# Reading a nanobody interface with an AsnC family regulator

The starting design is a nanobody (VHH) modelled against an AsnC family transcriptional regulator from Paracoccaceae.

Target sequence: MALVFVQIRCTPGRTYEVADAIWDREVVSELYSTSGEYDLIAKVYIPEGEDVGHYLSSRLFDIDGIQRTLTTMTFKAF

Starting nanobody: QVQLVESGGGLVQAGGSLRLSCAASGFSESNSVFYWYRQAPGKEREWVAAIDNDGGSTRYADSVKGRFTISRDNAKNTVYLQMNSLKPEDTAVYYCNVWVQLSLFDWEGYWGQGTQVTVSA

Predicted starting complex, target first:
């Protein structure tokens, strides 16, 4: 399993609606609202053998209200 | 700038067929994933179908499975929605949506203006 963090920008005024939809997909282990250019950050475990881009796009991009994502790969947990 | 232009909408009787097109421009050979959404009057926009970058993986909302087919022509940068066995509840504005990889881990979604589909009883 690989761990990534996904920052998510939402349509203004729809952040909590989008957060509920993301959570209901059962794809994220943790989900937080954030300040700054993005509105949410998600902690996502990627199954071994999966392409990170395909795994996320197939599970997130069909949720209305998501405008942009930025994925941060991780390498080592301390 | 990314642009999406939908076409092919119109008025059709129940049981009929339409083929929607979405011509995309303004991005190079980046990875892209296309979606069709629809919005009926007074309702929230809902997802209908998806096709990945290579055209090998498609997904459909349960309400359209077996009736609608999404496909893409990467040479023309165009996505299609073949709609068969149309029902009055398929009446909506249909929107093309593309997610484009701006960089290795940065994706952004873009929308077309929509095309009206009206299915009469």
């Amino acid at each position: 399993m690989a761990l990534v963090f996904v920052q998510i920008r939402c349509t203004p005024g729809r952040t909590y609606e989008v957060a509920d939809a993301i959570w209901d997909r059962e794809v994220v282990s943790e989900l937080y609202s954030t300040s700054g250019e993005y509105d949410l950050i998600a902690k996502v475990y990627i199954p071994e053998g999966e392409d990170v881009g395909h795994y996320l796009s197939s599970r997130l991009f069909d949720i209305d209200g998501i405008q942009r994502t930025l994925t941060t790969m991780t390498f080592k947990a301390f | 700038q990314v642009q999406l232009v939908e076409s092919g909408g119109g008025l059709v009787q129940a049981g009929g067929s339409l083929r929607l097109s979405c011509a995309a421009s303004g991005f190079s050979e980046s990875n892209s994933v296309f979606y069709w959404y629809r919005q009926a009057p007074g309702k929230e926009r809902e997802w209908v179908a998806a096709i990945d970058n290579d055209g090998g993986s498609t997904r459909y909302a349960d309400s359209v499975k077996g009736r609608f087919t999404i496909s893409r022509d990467n040479a023309k940068n165009t996505v299609y929605l073949q709609m068969n066995s149309l029902k009055p509840e398929d009446t909506a504005v249909y929107y093309c949506n593309v997610w484009v990889q701006l960089s290795l881990f940065d994706w952004e979604g873009y929308w077309g203006q929509g095309t009206q589909v009206t299915v009469s009883a």

Residues are numbered sequentially along each chain, not by an antibody scheme. Every structure and outcome here is a computed prediction, and none has been checked by experiment.

The nanobody's CDR3 loop lies along a target strand, with binder F105, W107 and G109 making backbone hydrogen bonds to target T71, T69 and Q67, respectively. Binder Y35, W99 and W107 gather around F61 in a neighbouring target loop. Charge pairs flank this core: binder D106 and E108 meet target R68, E108 also reaches target R9, and binder R59 and R45 meet target D62 and D64, respectively.

Each round makes one or more substitutions in the template, the best design so far, and is judged against it.

## Round 1: G109S

Variant G109S is predicted to be strongly affinity-enhancing, and it becomes the template. In CDR3, glycine offers only a backbone hydrogen bond to target Q67. Serine keeps that bond and also rests against Q67, although binder Y37 loses its hydrogen bond to the backbone of target F61. The added packing may help, as may a backbone less flexible than glycine's.

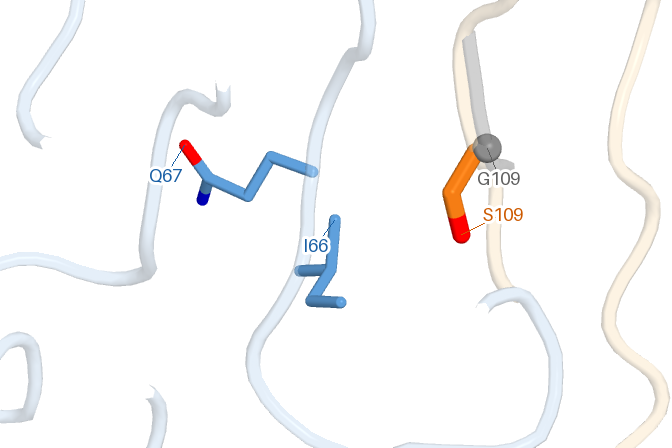
G109S beside target I66 and Q67, with the old side chain gray, the new one orange and target residues blue. The close-ups each come from a single predicted structure, whose polar contacts are dashed; the text goes by what most predictions agree on, which may be fewer bonds.

## Round 2: W99S

On this prediction, W99S would make binding far weaker, so the template stays. This CDR3 tryptophan hydrogen-bonds to the backbone of target F61 and lies against F61, I66, Q67, R68 and T69, spanning loop and strand. With serine, the nanobody has no reliable placement on the target. A small hydroxyl side chain probably cannot fill the space the indole ring leaves.

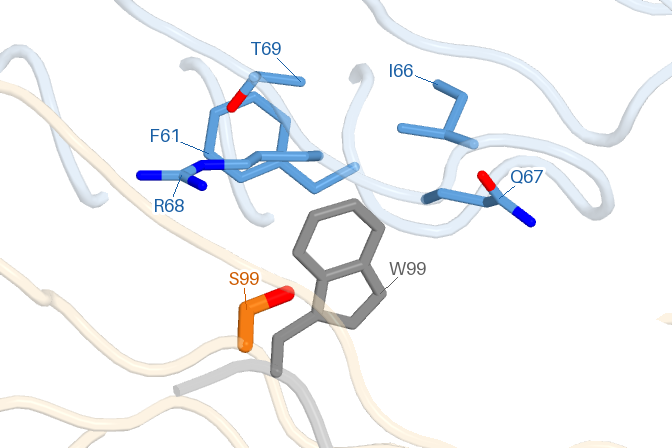
W99S with target F61, I66, Q67, R68 and T69.

## Round 3: N31D, W99Q and F105G

For predicted binding, N31D, W99Q and F105G together are highly detrimental, and none is kept. In the template, CDR1 residue N31 makes no lasting target contact, W99 spans the core, and F105 in CDR3 leans on target T71 and M73. The variant's position is too uncertain to read. Round 2 makes the lost tryptophan a likely cause, but this round cannot separate the substitutions.

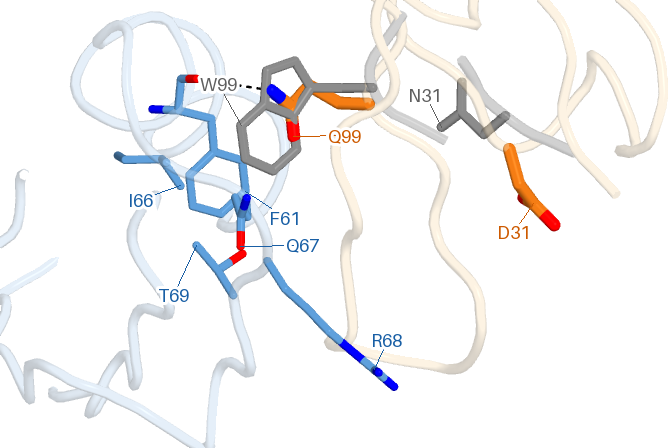
W99Q and N31D, with target F61 and I66 through T69.

## Round 4: E108D

With E108D, computed binding comes out much weaker than for the template, which is retained. In the template's CDR3, E108 forms a salt bridge with target R9 and lies against target R68. Aspartate keeps the R68 contact but loses the bridge, and binder R45 now sits near the like-charged target R14. The acid is one methylene shorter, suggesting that reach matters here as well as charge.

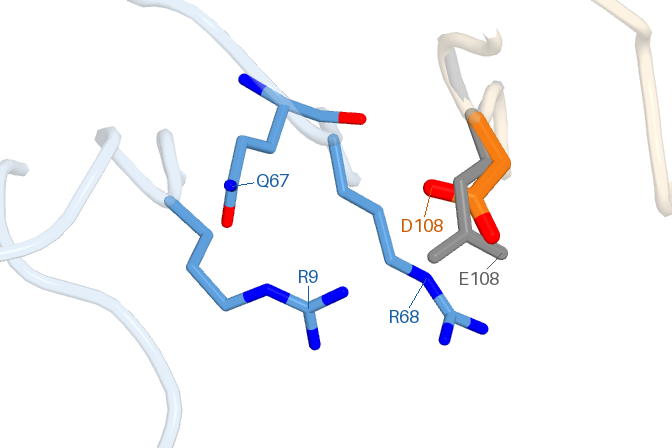
E108D near target R9, Q67 and R68.

## Round 5: F105R

Variant F105R is predicted to be affinity-lowering and is set aside. Like phenylalanine, arginine makes the backbone hydrogen bond to target T71 and touches T71 and M73, so the contacts do not explain the drop. One possibility is that a long, positively charged side chain is costly to hold against this uncharged patch.

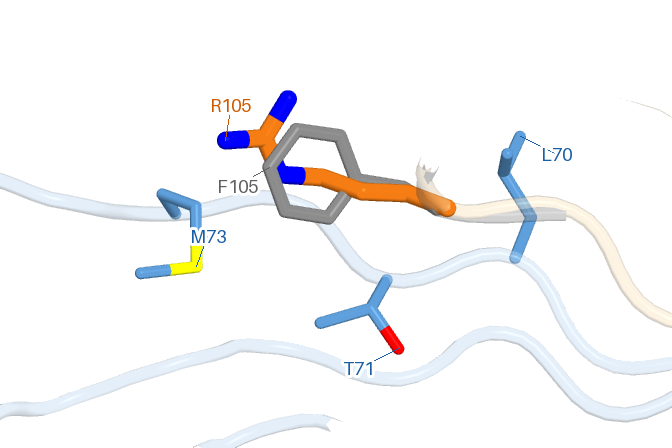
F105R beside target L70, T71 and M73.

## Round 6: F105G

On this prediction, F105G would make binding stronger, and it joins S109 in the template. Glycine gives up the packing against target T71 and M73 but preserves the backbone bond to T71. Elsewhere, binder Y37 gains contact with target D62. Since glycine outperforms both phenylalanine and arginine, the loop may settle more easily without a bulky side chain here.

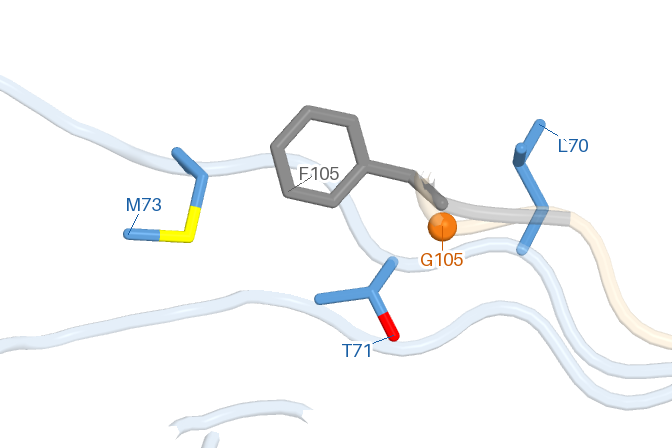
F105G beside target L70, T71 and M73.

## Round 7: V33I, G56D and S109G

For modelled binding, the combination of V33I, G56D and S109G is detrimental, leaving the template unchanged. In CDR1, I33 reaches target F61, where valine has no stable contact. Position 56 in CDR2 has no consistent partner with either residue. G109 keeps its backbone bond to target Q67 but loses serine's packing. Undoing round 1 plausibly accounts for the decline, though the individual effects are unresolved.

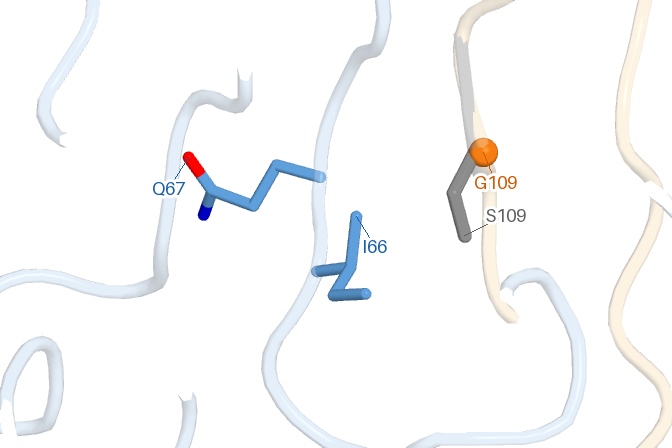
S109G with target I66 and Q67.

## Round 8: S28T, V33L and D106E

With S28T, V33L and D106E, predicted binding comes out stronger than for the template, and all three are carried forward. In CDR1, position 28 remains without a steady partner, while L33 gains a hydrophobic contact with target F61. In CDR3, E106 retains aspartate's salt bridge to target R68 and its contact with target L70. Binder R45 also settles against target D64. Better coverage of F61 is an appealing explanation, but no substitution can be credited alone.

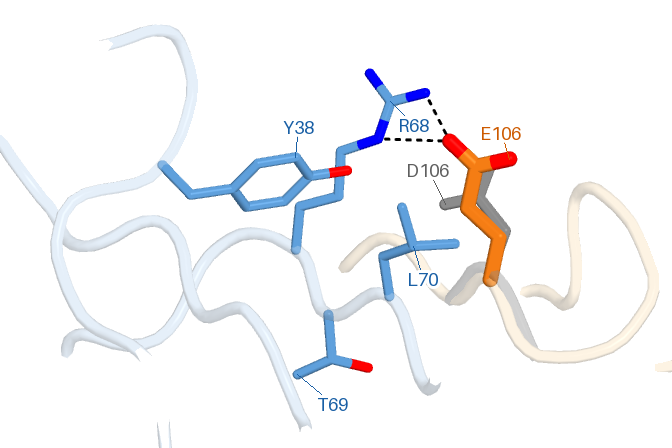
D106E with target Y38, R68, T69 and L70.

## Round 9: N31Y, W99N and E106D

The variant carrying N31Y, W99N and E106D is predicted to be sharply affinity-lowering and is discarded. No dependable arrangement of the complex emerges. In the template, N31 has no regular partner and E106 pairs with target R68, as aspartate does in earlier designs. Suspicion therefore falls mainly on W99N, since asparagine lacks the broad ring that covers target F61 and the adjacent strand.

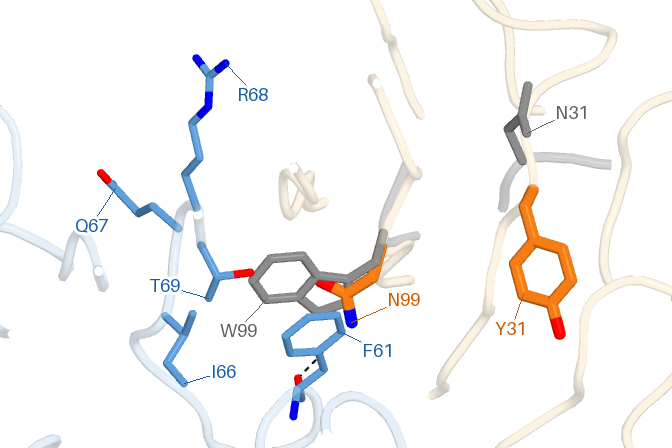
W99N and N31Y, with target F61 and I66 through T69.

## Round 10: D52N, E106D and S109G

On this prediction, D52N, E106D and S109G would together make binding weaker, so the template stands. Neither residue at CDR2 position 52 engages the target steadily, and D106 preserves the contacts with target R68 and L70. G109 again loses packing against target Q67, while binder R59 gains a hydrogen bond to the backbone of target S58. The result fits a preference for S109 without ruling out costs from the other changes.

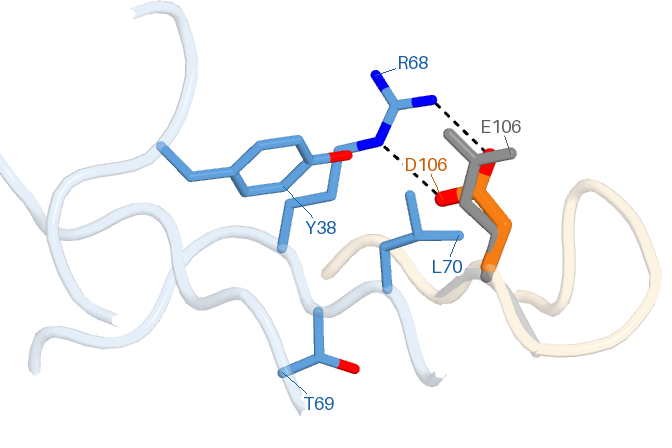
E106D with target Y38, R68, T69 and L70.

## Round 11: W107I

For predicted binding, W107I is severely detrimental and is not adopted. In CDR3, W107 presses against target F61 while its backbone pairs with target T69. The isoleucine variant cannot be placed with confidence. Isoleucine is hydrophobic and could in principle make the same backbone bond, so the size and flat shape of the indole probably matter.

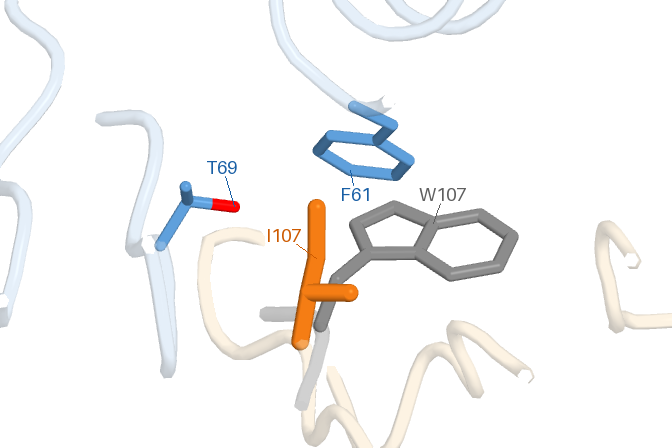
W107I laid onto the template's pose, with target F61 and T69.

## Round 12: W99I, W107N and E108H

With W99I, W107N and E108H, modelled binding comes out far weaker than for the template, which stays in place. The substitutions remove both tryptophans around target F61 and the acid that pairs with target R9, and no trustworthy pose remains. Each position has already proved sensitive to a different single substitution, so any or all may contribute.

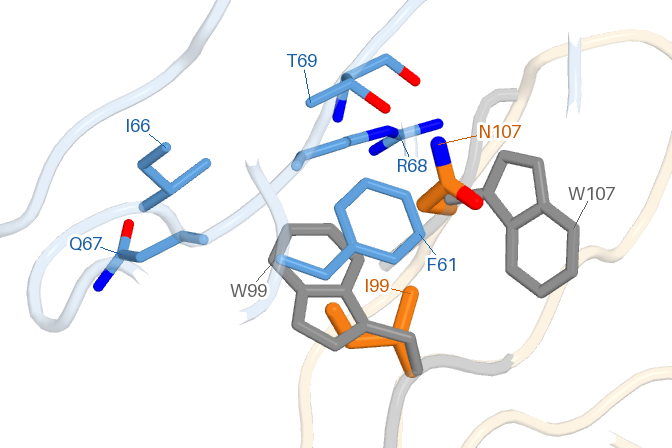
W99I and W107N laid onto the template's pose, with target F61 and I66 through T69.

## Round 13: Y35S

Variant Y35S is computed to be affinity-lowering, so tyrosine stays. Its ring extends from CDR1 to target F61 and D62, whereas serine makes no persistent contact. Binder framework residues Y37 and R45 also lose their packing against target D64. Serine seems too short to support this side of the interface.

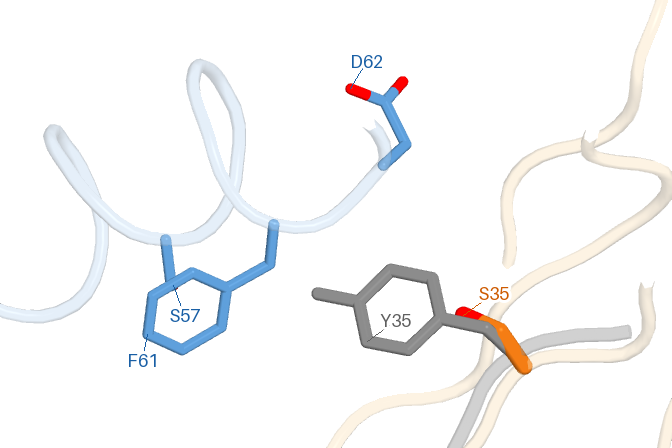
Y35S near target S57, F61 and D62.

## Round 14: E106Y

On this prediction, E106Y would leave binding about the same, and the template keeps glutamate. Tyrosine replaces the salt bridge to target R68 with a hydrogen bond and packing, and it still touches target L70. Meanwhile, binder E108 switches its salt bridge from target R9 to R68. These exchanges appear to balance, suggesting that position 106 need not be charged.

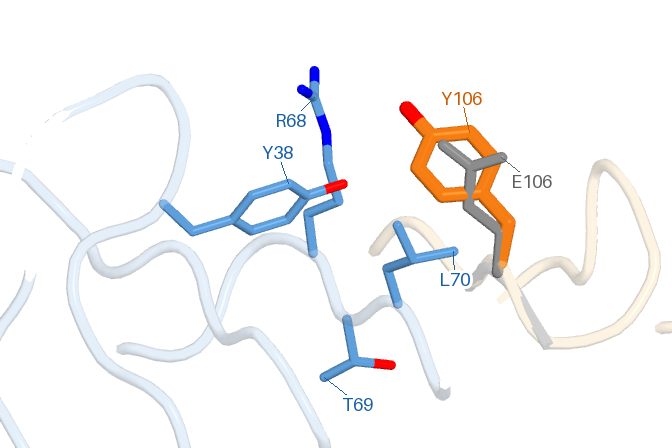
E106Y with target Y38, R68, T69 and L70.

## Round 15: L102K

For computed binding, L102K is roughly neutral and is not carried forward. This CDR3 leucine only grazes target R68, and lysine finds no steady partner. Target R68 loses its salt bridge with binder E106 but gains one with binder E108. Position 102 probably tolerates the change because it lies at the rim of the interface.

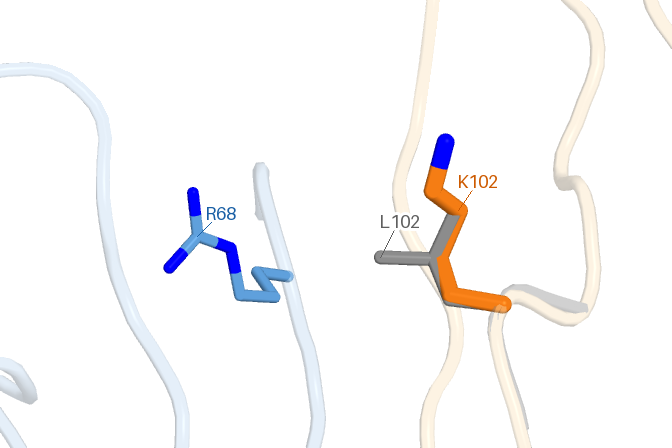
L102K with target R68.

## Round 16: Y35R

With Y35R, predicted binding comes out about equal to the template, which is kept. Arginine trades tyrosine's packing against target F61 and D62 for a salt bridge with D62. Binder Y37 and R45 lose packing against target D62 and D64, respectively. The new charge pair may offset those losses, a compensation that serine cannot offer.

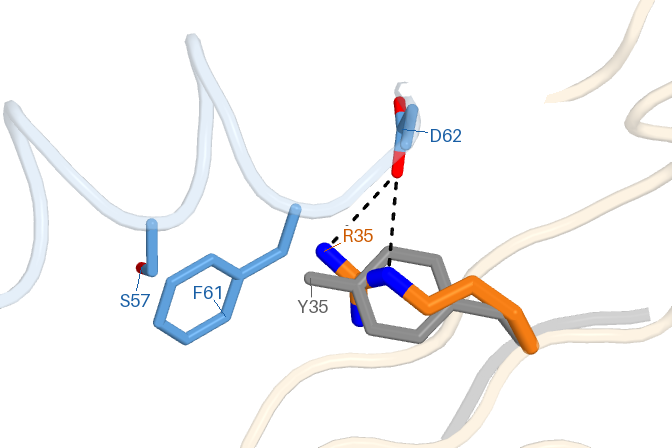
Y35R near target S57, F61 and D62.

## The resulting design

The best design overall is the template from round 8, carrying S28T, V33L, F105G, D106E and G109S. It is predicted to bind far more strongly than the starting nanobody, and its interface is modelled with confidence.

Final nanobody: QVQLVESGGGLVQAGGSLRLSCAASGFTESNSLFYWYRQAPGKEREWVAAIDNDGGSTRYADSVKGRFTISRDNAKNTVYLQMNSLKPEDTAVYYCNVWVQLSLGEWESYWGQGTQVTVSA

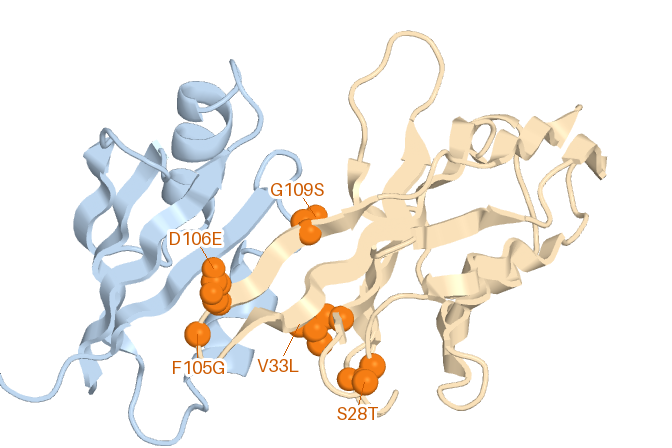
The whole final complex, with the target pale blue, the binder pale orange and side chains that differ from the start as orange spheres.

## What this target wants from a binder

The predictions favor a CDR3 whose backbone pairs with target Q67, T69 and T71 while tryptophans at binder positions 99 and 107 cover target F61. Along that stretch, they prefer glycine to phenylalanine or arginine at binder position 105, serine to glycine at 109, and glutamate at 108, apparently for its reach to the target's arginines.

Around this core there is more freedom. Binder position 35 does best with a side chain long enough to engage target D62, by tyrosine's packing or arginine's charge. Position 106 accepts glutamate or tyrosine against target R68 and L70, and position 102 accepts leucine or lysine. Leucine at binder position 33 adds contact with target F61, though its benefit is seen only in combination.

The changes most strongly disfavored are replacing either tryptophan with a smaller residue and shortening binder E108. The predictions also advise against serine at binder position 35, arginine at 105 and a return to glycine at 109.